# A minibinder against the UPF0225 protein SAMN02745181_3375

A phenylalanine projects from a helix in the middle of this site on the UPF0225 protein SAMN02745181_3375, and the first helix of an 82-residue minibinder lies across its ring. All structures and outcomes here are computed predictions, plausible but untested by experiment.

Target sequence: MEENEAPREEESQEENNQERVLRIRLRTECPCGSGKAYVDCCRDYHTGKRAPETAEQLMRSRYTAYFFRLADYLVGTQHPDTRPRGIREELEQTMPDMMWRSLKILSTSKGQKADNKGKVEFVATLHHEGKLLQHHEKSRFKKLKGKWKYLDAKG

Starting binder: NPRRRENSLIMYMQMNKLAELSEEEKREFVRRASRVKNPEVREFLRSVFKLSFREAVEAFKKLPEEDQEKVLDFIDEFLASR

A model of the two together, with the target as the first chain:
């Protein structure tokens, strides 16, 4: 059944306003704390339009994936050598109970575009079970077939 | 459904901001939510601070898409008005 169409000019103005409101909501600062809007920061990594070029970019995109509960992204960006069996189900069971609040990058070692390995040290804060907690990690990263992957917290 | 996925991302951001409200701001939120005419939207908004983060997100995802958008609009307007 074909939908009724109002005059294009009137309906187009209303639709443009709704799109602007939605874009404004998504233009808020990316949860990773880069200072960029989500749509200009981590969204292209999450949608697969672009791959992170540095270990830090990957780390920020993975933090934001925890924030948004994007389990598939987290599984796909973890190096197969360190990916536990059942990790998707574990993430889906545990992530909903955590509310990540902030991320601060403390240092990086290598992990630039031309490197094949890198480390990123960070502190993230989260609410869990009514308490504000800090998670401190030195993360290792390694390229696999030209793409950065998360290894582990043994940095 | 792309629209519902986008609504969920927005809700995660809004829940983070709602968690920062003072107790006075939460009381005002509930007072204003009680004036909402749509019963499913009203019930969700009035209960959001009584639910765990997981429970609130799950309840939001079960709302019809139109109601999701009304919830998001209410929260944006509240946050912008304080």
């Amino acid at each position: 059944m074909e939908e009724n169409e109002a005059p294009r000019e009137e309906e187009s103005q209303e639709e443009n306003n709704q799109e602007r409101v939605l874009r404004i909501r998504l233009r808020t600062e990316c949860p990773c704390g880069s200072g960029k809007a989500y749509v200009d920061c981590c969204r292209d990594y999450h949608t697969g339009k672009r791959a992170p070029e540095t270990a830090e970019q990957l780390m920020r995109s993975r933090y934001t994936a925890y924030f948004f509960r994007l389990a598939d992204y987290l599984v796909g960006t973890q190096h197969p050598d360190t990916r536990p069996r059942g990790i998707r189900e574990e993430l889906e069971q545990t992530m909903p109970d955590m509310m990540w609040r902030s991320l601060k990058i403390l240092s990086t070692s290598k992990g630039q575009k031309a490197d094949n390995k890198g480390k990123v040290e960070f502190v993230a804060t989260l609410h869990h079970e009514g308490k504000l907690l800090q998670h401190h990690e030195k993360s290792r990263f390694k390229k696999l077939k030209g793409k950065w992957k998360y290894l582990d917290a043994k940095g | 459904n792309p629209r519902r996925r986008e609504n969920s991302l927005i809700m995660y951001m809004q829940m983070n901001k709602l968690a920062e409200l003072s107790e006075e701001e939460k009381r005002e939120f509930v007072r204003r939510a009680s004036r909402v005419k749509n019963p499913e939207v009203r019930e969700f908004l009035r209960s959001v601070f009584k639910l765990s983060f997981r429970e609130a997100v799950e309840a939001f995802k079960k709302l019809p898409e139109e109601d999701q958008e009304k919830v998001l609009d209410f929260i944006d307007e509240f946050l912008a008005s304080r």

Each trial changes the incumbent, meaning the best binder so far, and is compared with it.

## Helices 1 and 4 at the aromatic patch and strand

Trial 1 is Arg3Ile/Phe53Tyr/Arg54His. Binder Arg3 has no lasting contact, while Phe53 rests on target Arg69, Met98 and Met99. Binder Arg54 hydrogen-bonds to the backbone of target Gln93, lies against Pro96 and forms a salt bridge with Asp97. The variant should bind about as avidly as the incumbent, which stays. In a shifted pose, Tyr53 keeps only target Met99 and His54 only Pro96. The contacts do not explain why these losses cost so little.

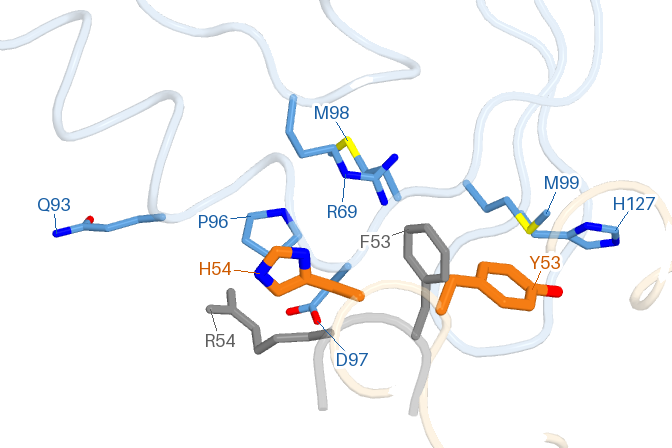
Phe53Tyr/Arg54His near target Arg69, Pro96, Asp97 and Met99, with old side chains gray, new ones orange and target residues blue. Only one of the repeated predictions is pictured each time, with dashes for its possible hydrogen bonds; a bond that most other predictions lack is treated as absent in the text.

Trial 2 builds Glu6Asn/Met13Ala/Arg54Pro from the incumbent. Glu6 has no steady partner, Met13 touches target Pro31 and Phe68, and Arg54 pairs with target Asp97. The variant is predicted to be much the weaker binder, and it cannot be placed reliably. Alanine removes nonpolar bulk and proline can distort a helix, so either could be responsible.

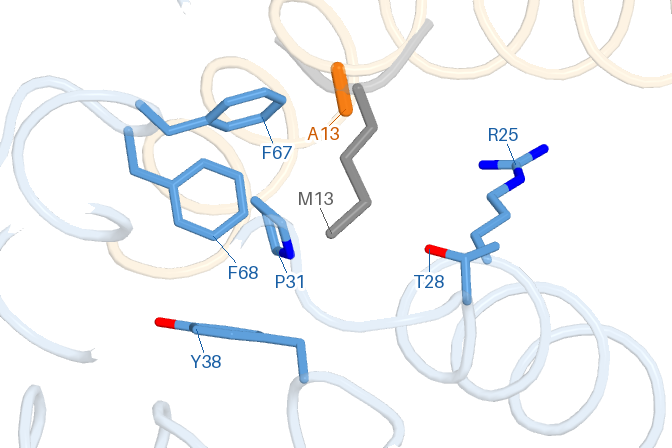
Met13Ala, laid onto the incumbent's pose, near target Pro31 and Phe68.

Trial 3 is Tyr12Glu, replacing a ring that lies against target Phe68 and Arg69. When it is introduced, predicted binding is greatly weakened, and no dependable pose emerges. Glutamate might seem a good partner for arginine, but the ring's broad surface probably matters more here.

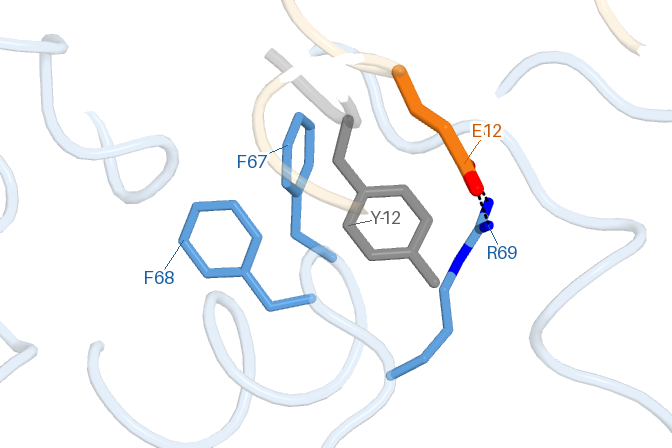
Tyr12Glu beside target Phe67, Phe68 and Arg69.

Trial 4, Glu20Met, replaces an acid that leans on target Arg101 and forms a salt bridge with it. Modelled binding is sharply down against the incumbent, leaving the binder's position uncertain. Methionine has similar reach but no charge, which suggests that the ion pair matters.

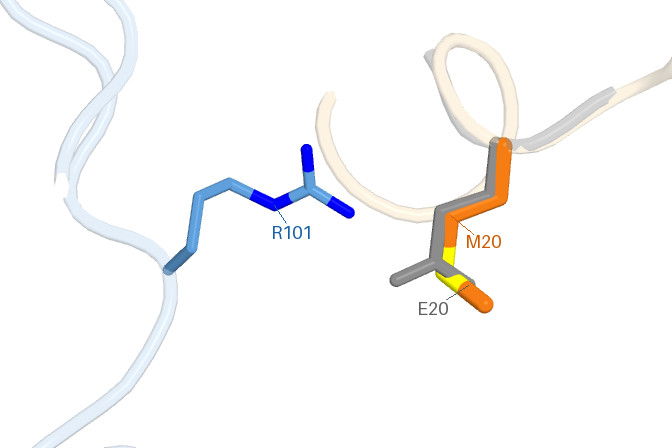
Glu20Met, laid onto the incumbent's pose, beside target Arg101.

Trial 5 is Asn16Glu/Glu20Asp/Asp73Gln. Asn16 touches target Phe67 and Met99 and hydrogen-bonds to Arg101 and the Trp100 backbone. Binder Glu20 pairs with that same arginine, and Asp73 has no regular contact. The variant is expected to underperform the incumbent by a wide margin, with no clear pose. Unlike asparagine, a charged glutamate side chain cannot donate a hydrogen bond, which may suit the target's strand poorly, though the other changes could contribute.

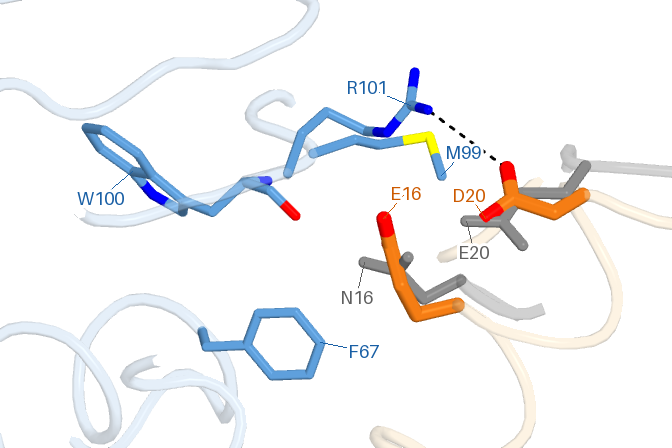
Asn16Glu/Glu20Asp with target Phe67, Met99, Trp100 and Arg101.

Trial 6 is Leu9His/Tyr12Ile/Arg54Val. Leu9 and Tyr12 both meet target Phe68, and Arg54 reaches target Asp97. This binder should bind far less avidly than the incumbent, and its placement is unresolved. A more polar residue at 9, a missing ring at 12 and a missing charge at 54 are all plausible causes.

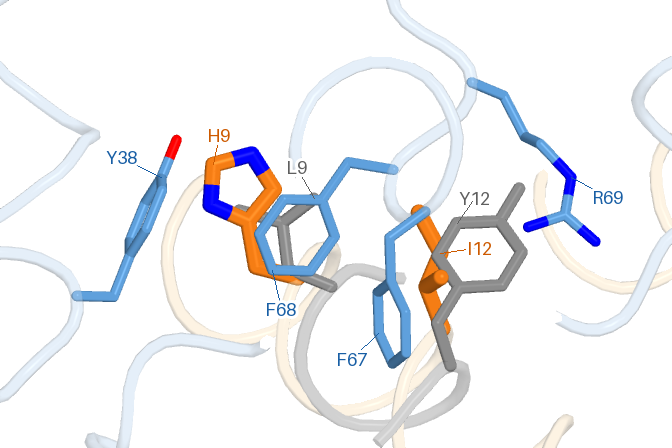
Leu9His/Tyr12Ile near target Tyr38, Phe68 and Arg69.

## Along helix 1 and the supporting helices

Trial 7 builds Ile10Val/Glu69Lys/Asp73Ala from the incumbent, at binder positions with no steady target contact. The variant is computed to be by far the weaker binder, without a trustworthy pose. The earlier contacts offer no explanation, although replacing two acids makes helix 5 considerably more positive.

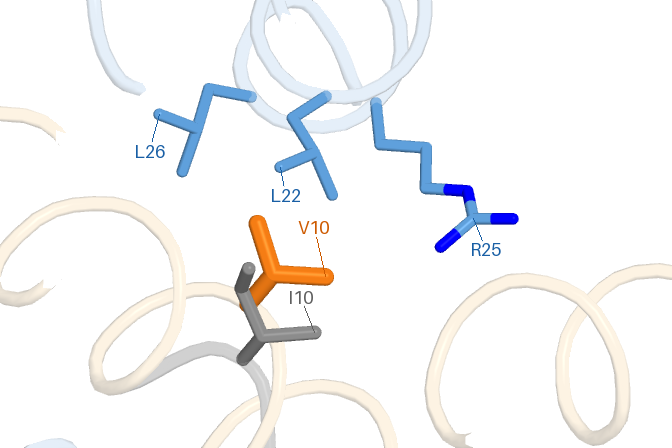
Ile10Val near target Leu22, Arg25 and Leu26.

Trial 8 is Tyr12Phe/Asn16Arg/Phe53Tyr. Tyr12 and Phe53 both touch target Arg69, and Asn16 bonds to the target's strand. With these changes, predicted binding is severely weakened and no pose is convincing. The ring swaps only remove or add a hydroxyl, and Phe53Tyr was tolerated in trial 1. Suspicion therefore falls mainly on Arg16, a long cation introduced next to target Arg101.

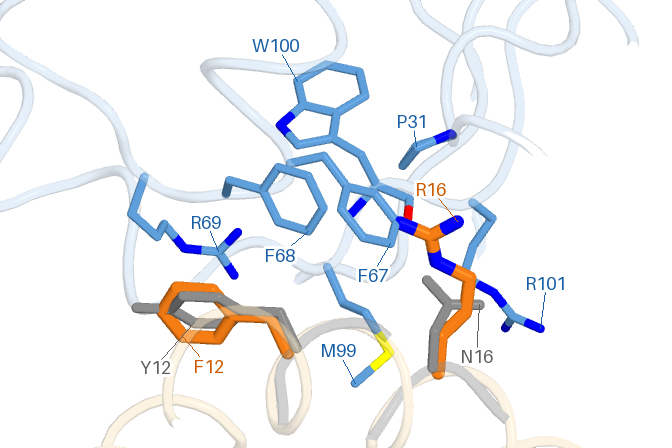
Tyr12Phe/Asn16Arg, laid onto the incumbent's pose, near target Phe67, Phe68, Trp100 and Arg101.

Trial 9 is Tyr12Leu/Lys17Ser/Arg54Lys. Tyr12 covers target Phe68 and Arg69, binder Lys17 has no stable partner, and Arg54 spans target Gln93, Pro96 and Asp97. Computed binding is down against the incumbent. Leu12 keeps the tyrosine's neighbours, while Lys54 retains only the salt bridge. Lysine lacks arginine's flat, donor-rich tip, which may explain part of the loss, as may the smaller surface at 12.

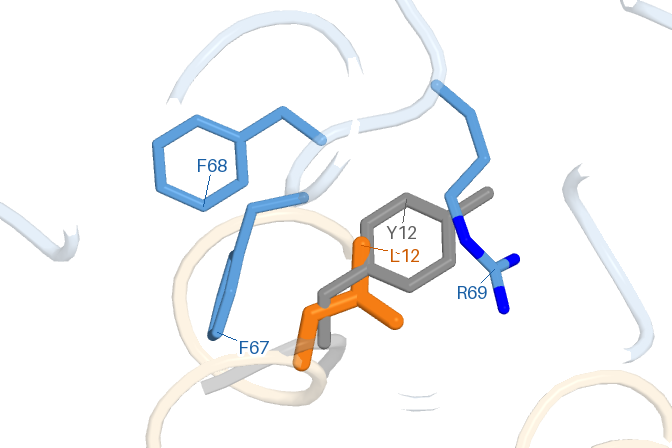
Tyr12Leu beside target Phe67, Phe68 and Arg69.

Trial 10, Leu9Val, shortens a side chain that rests on target Phe68. The binder bearing it is predicted to fall far short of the incumbent, and it finds no reliable position. Valine may be too short to reach the ring, and its β-branched shape is also less suited to a helix.

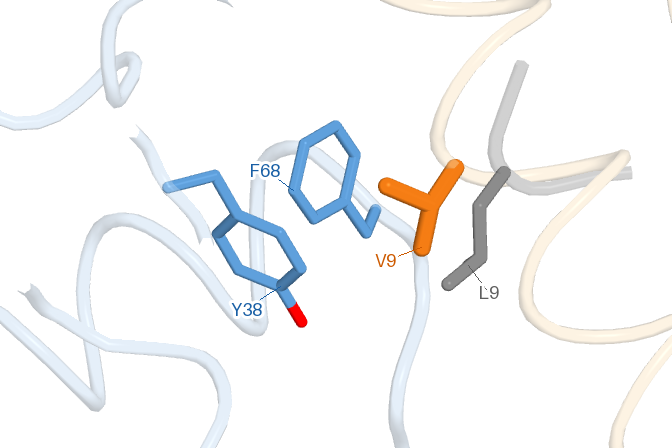
Leu9Val beside target Tyr38 and Phe68.

Trial 11 is Ile10Val alone, where the isoleucine has no consistent contact. This binder should bind more avidly than the incumbent, and it takes over. Val10 settles against target Arg25 and Leu26, perhaps because its smaller size lets the helices fit together better. The loss in trial 7 thus probably involves the accompanying helix 5 changes.

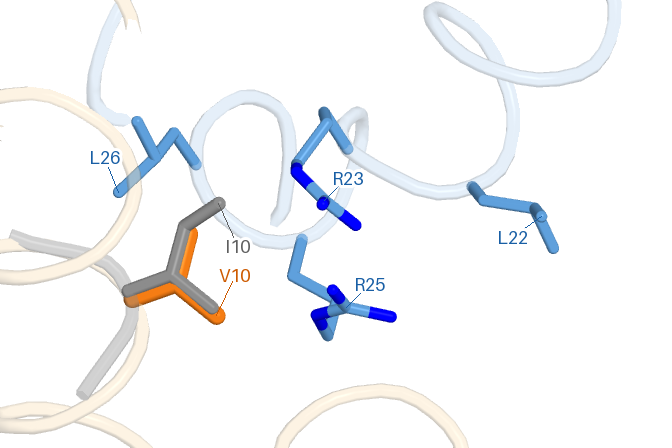
Ile10Val with target Leu22, Arg23, Arg25 and Leu26.

Trial 12 builds Arg54Phe from the incumbent, which now carries Val10. Arg54 still engages target Gln93, Pro96 and Asp97. The variant is modelled as much the weaker binder, with no well-defined pose. A phenyl ring offers neither a hydrogen bond nor a salt bridge. Yet histidine lost both in trial 1 without evident cost, so bulk or hydrophobicity at this polar spot may be the real difficulty.

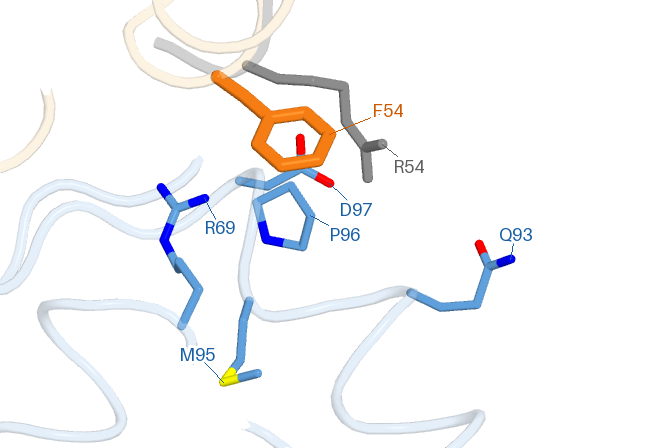
Arg54Phe, laid onto the incumbent's pose, near target Gln93, Pro96 and Asp97.

Trial 13 is Glu6Ala/Ala19Ile/Arg54Ser. Glu6 now lies against target Leu26, Ala19 grazes target Met99, and Arg54 has its usual partners. When these changes are introduced, expected binding is greatly weakened and the placement becomes doubtful. Lost contacts at 6 and 54 or crowding at 19 could each account for it.

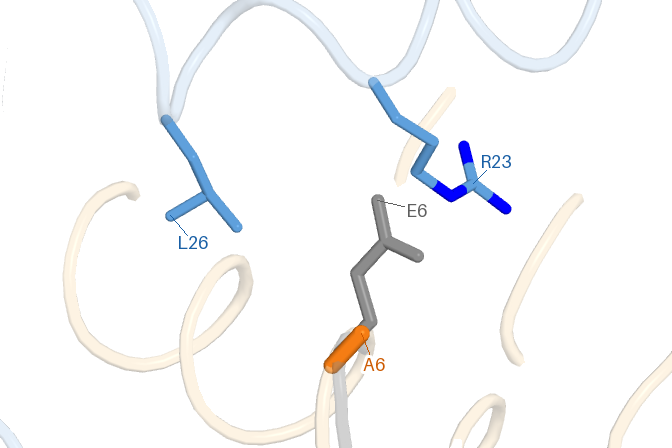
Glu6Ala, laid onto the incumbent's pose, near target Arg23 and Leu26.

Trial 14 is Leu9Met/Glu20Asp/Glu69Arg. Leu9 touches target Leu26 and Phe68, Glu20 pairs with target Arg101, and binder Glu69 has no firm contact. Predicted binding is up against the incumbent, and all three changes are carried forward. Met9 keeps target Phe68 and trades Leu26 for Tyr38. Asp20 preserves the salt bridge, and the binder's new Arg69 finds no steady partner. A flexible methionine fitting against aromatic rings is a plausible source of the gain, though it is not tested alone.

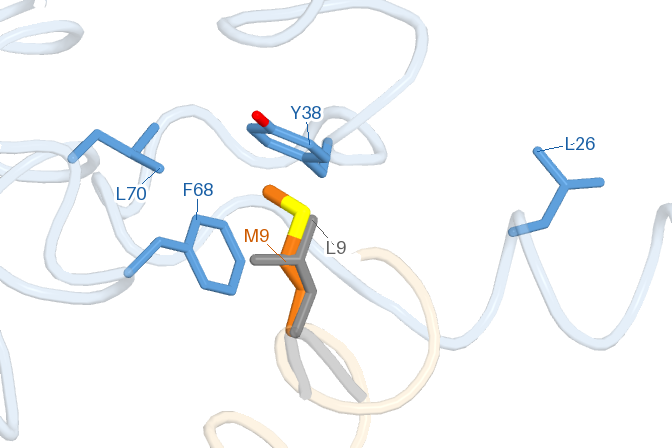
Leu9Met among target Leu26, Tyr38, Phe68 and Leu70.

Trial 15 is Met13Lys/Phe53Tyr/Arg54Lys. Met13 sits on target Pro31 and Phe68, Phe53 on target Met98 and Met99, and Arg54 beside target Asp97. The variant is computed to underperform the incumbent badly, and its pose is undetermined. Tyr53 and Lys54 each appeared in trials with milder outcomes, so placing a charge against target Phe68 is the leading suspect.

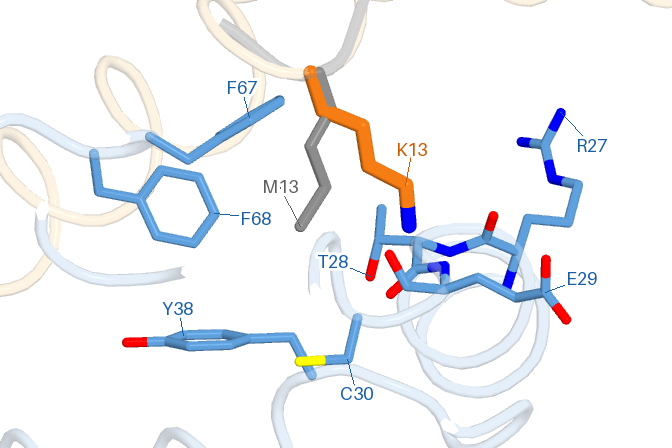
Met13Lys, laid onto the incumbent's pose, near target Glu29, Tyr38 and Phe68.

## The target's N-terminal helix and the patch beside it

Trial 16 is Asn7Val/Arg32Leu/Asp73Trp, at positions in binder helices 1, 2 and 5 that have no lasting target contact. This binder should bind more avidly than the incumbent, and it becomes the new one. Trp73 lies against target Gln18 and Val7 brushes target Leu22, while Leu32 stays out of contact. Elsewhere, Val10 gains target Leu22, Met13 moves from target Pro31 to Glu29, and Lys17 forms a salt bridge with that glutamate. The gain may reflect broader contact along the target's N-terminal helix, but no single change can be credited.

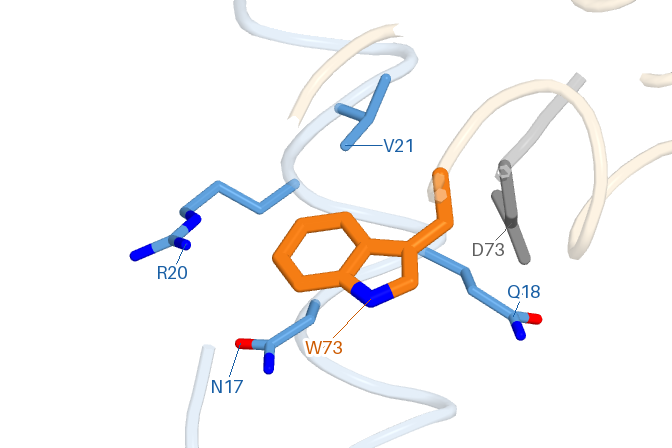
Asp73Trp near target Asn17, Gln18, Arg20 and Val21.

Trial 17 builds Met9Pro/Met15Arg/Trp73Phe from the incumbent. Met9 nestles among target Tyr38, Phe68 and Leu70, Met15 just reaches target Met99, and Trp73 meets target Gln18. The variant is predicted to be far weaker, with no credible pose. Proline is the likeliest cause, since it removes a long side chain and interrupts the hydrogen bonding of helix 1, but the other changes may add to the loss.

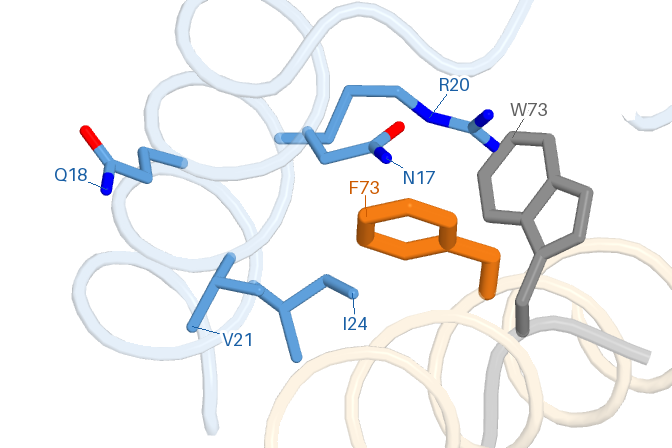
Trp73Phe near target Gln18, Val21 and Ile24.

Trial 18 is Arg3Leu/Met9Leu/Val10Ile, which restores the starting residues at 9 and 10. Arg3 skims target Glu19, Met9 occupies the aromatic patch, and Val10 touches target Leu22, Arg25 and Leu26. With these changes, modelled binding is weakened. The binder shifts, so that Leu3 meets target Gln18 and Val21, Leu9 misses target Leu70, and Ile10 lies on target Val21, Ile24 and Arg25. Met13 also leaves target Phe68, and Trp73 leaves target Gln18. The bulkier isoleucine may push helix 1 out of position, which would agree with trial 11.

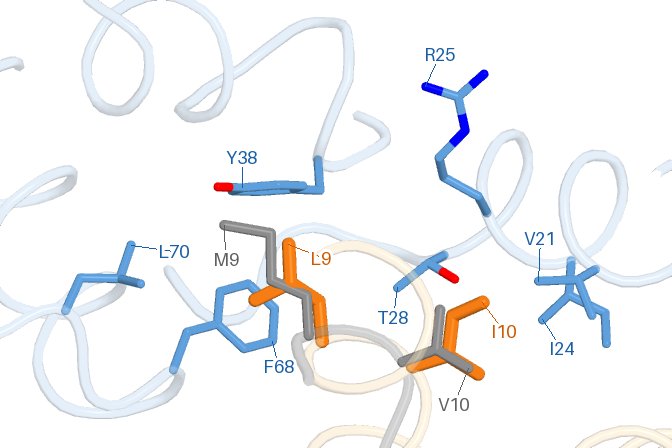
Met9Leu/Val10Ile with target Val21, Ile24, Arg25, Tyr38, Phe68 and Leu70.

Trial 19, Met9Arg, replaces the side chain touching target Tyr38, Phe68 and Leu70. This binder should bind less avidly than the incumbent. Arg9 stays against both rings and hydrogen-bonds to target Tyr38, but loses Leu70. As the pose moves, Glu6 swaps target Leu26 for a salt bridge with Arg25, Val10 swaps target Leu22 for Ile24, and Met13 loses target Glu29. The new polar bonds apparently do not repay the cost of putting a charge in a largely nonpolar patch.

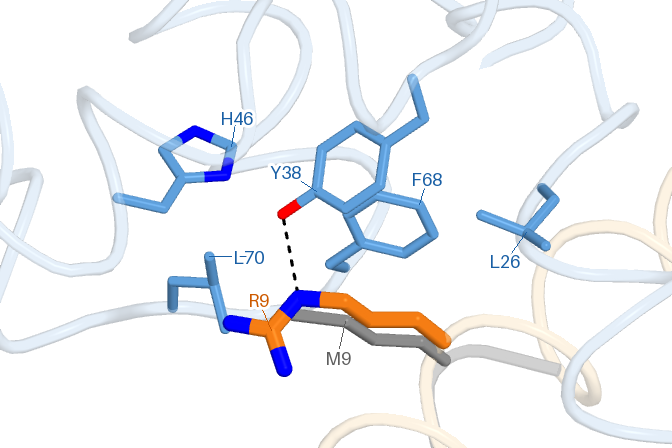
Met9Arg among target Leu26, Tyr38, Phe68 and Leu70.

## The whole interface

The best design is the one from trial 16, which is predicted to bind far better than the starting binder. It carries Asn7Val/Leu9Met/Ile10Val/Glu20Asp/Arg32Leu/Glu69Arg/Asp73Trp.

Final binder: NPRRREVSMVMYMQMNKLADLSEEEKREFVRLASRVKNPEVREFLRSVFKLSFREAVEAFKKLPEEDQRKVLWFIDEFLASR

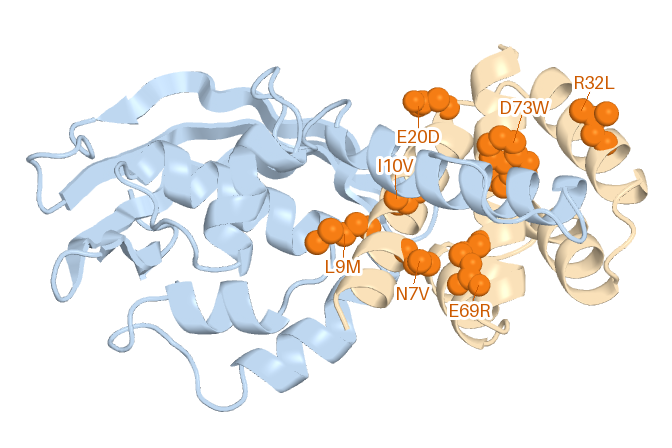
The final complex, with the target pale blue, the binder pale orange and the side chains that differ from the start as orange spheres.

The predictions favor an uncharged binder surface around target Phe68, with methionine at 9, tyrosine at 12 and methionine at 13. Valine at 10 suits target Leu22, Arg25 and Leu26, and it is the only gain shown by a single change. Toward the target's strand, they favor asparagine at 16 for the Trp100 backbone and an acid at 20 for Arg101, with binder Ala19 and Phe53 covering target Met99. Arginine at 54 fits target Gln93, Pro96 and Asp97, although histidine is tolerated in one combination.

Binder helix 5 lines the target's N-terminal helix in the final model. Leu72 meets target Leu22, Trp73 meets target Gln18, and Asp76 touches target Val21 and pairs with Arg25. None of these is tested alone, nor is the salt bridge from binder Lys17 to target Glu29.

Single changes argue against valine or arginine at 9, glutamate at 12, a neutral methionine at 20 and phenylalanine at 54. With less certainty, combined changes argue against proline in the contacting helices, alanine or lysine at 13, and a charged side chain at 16.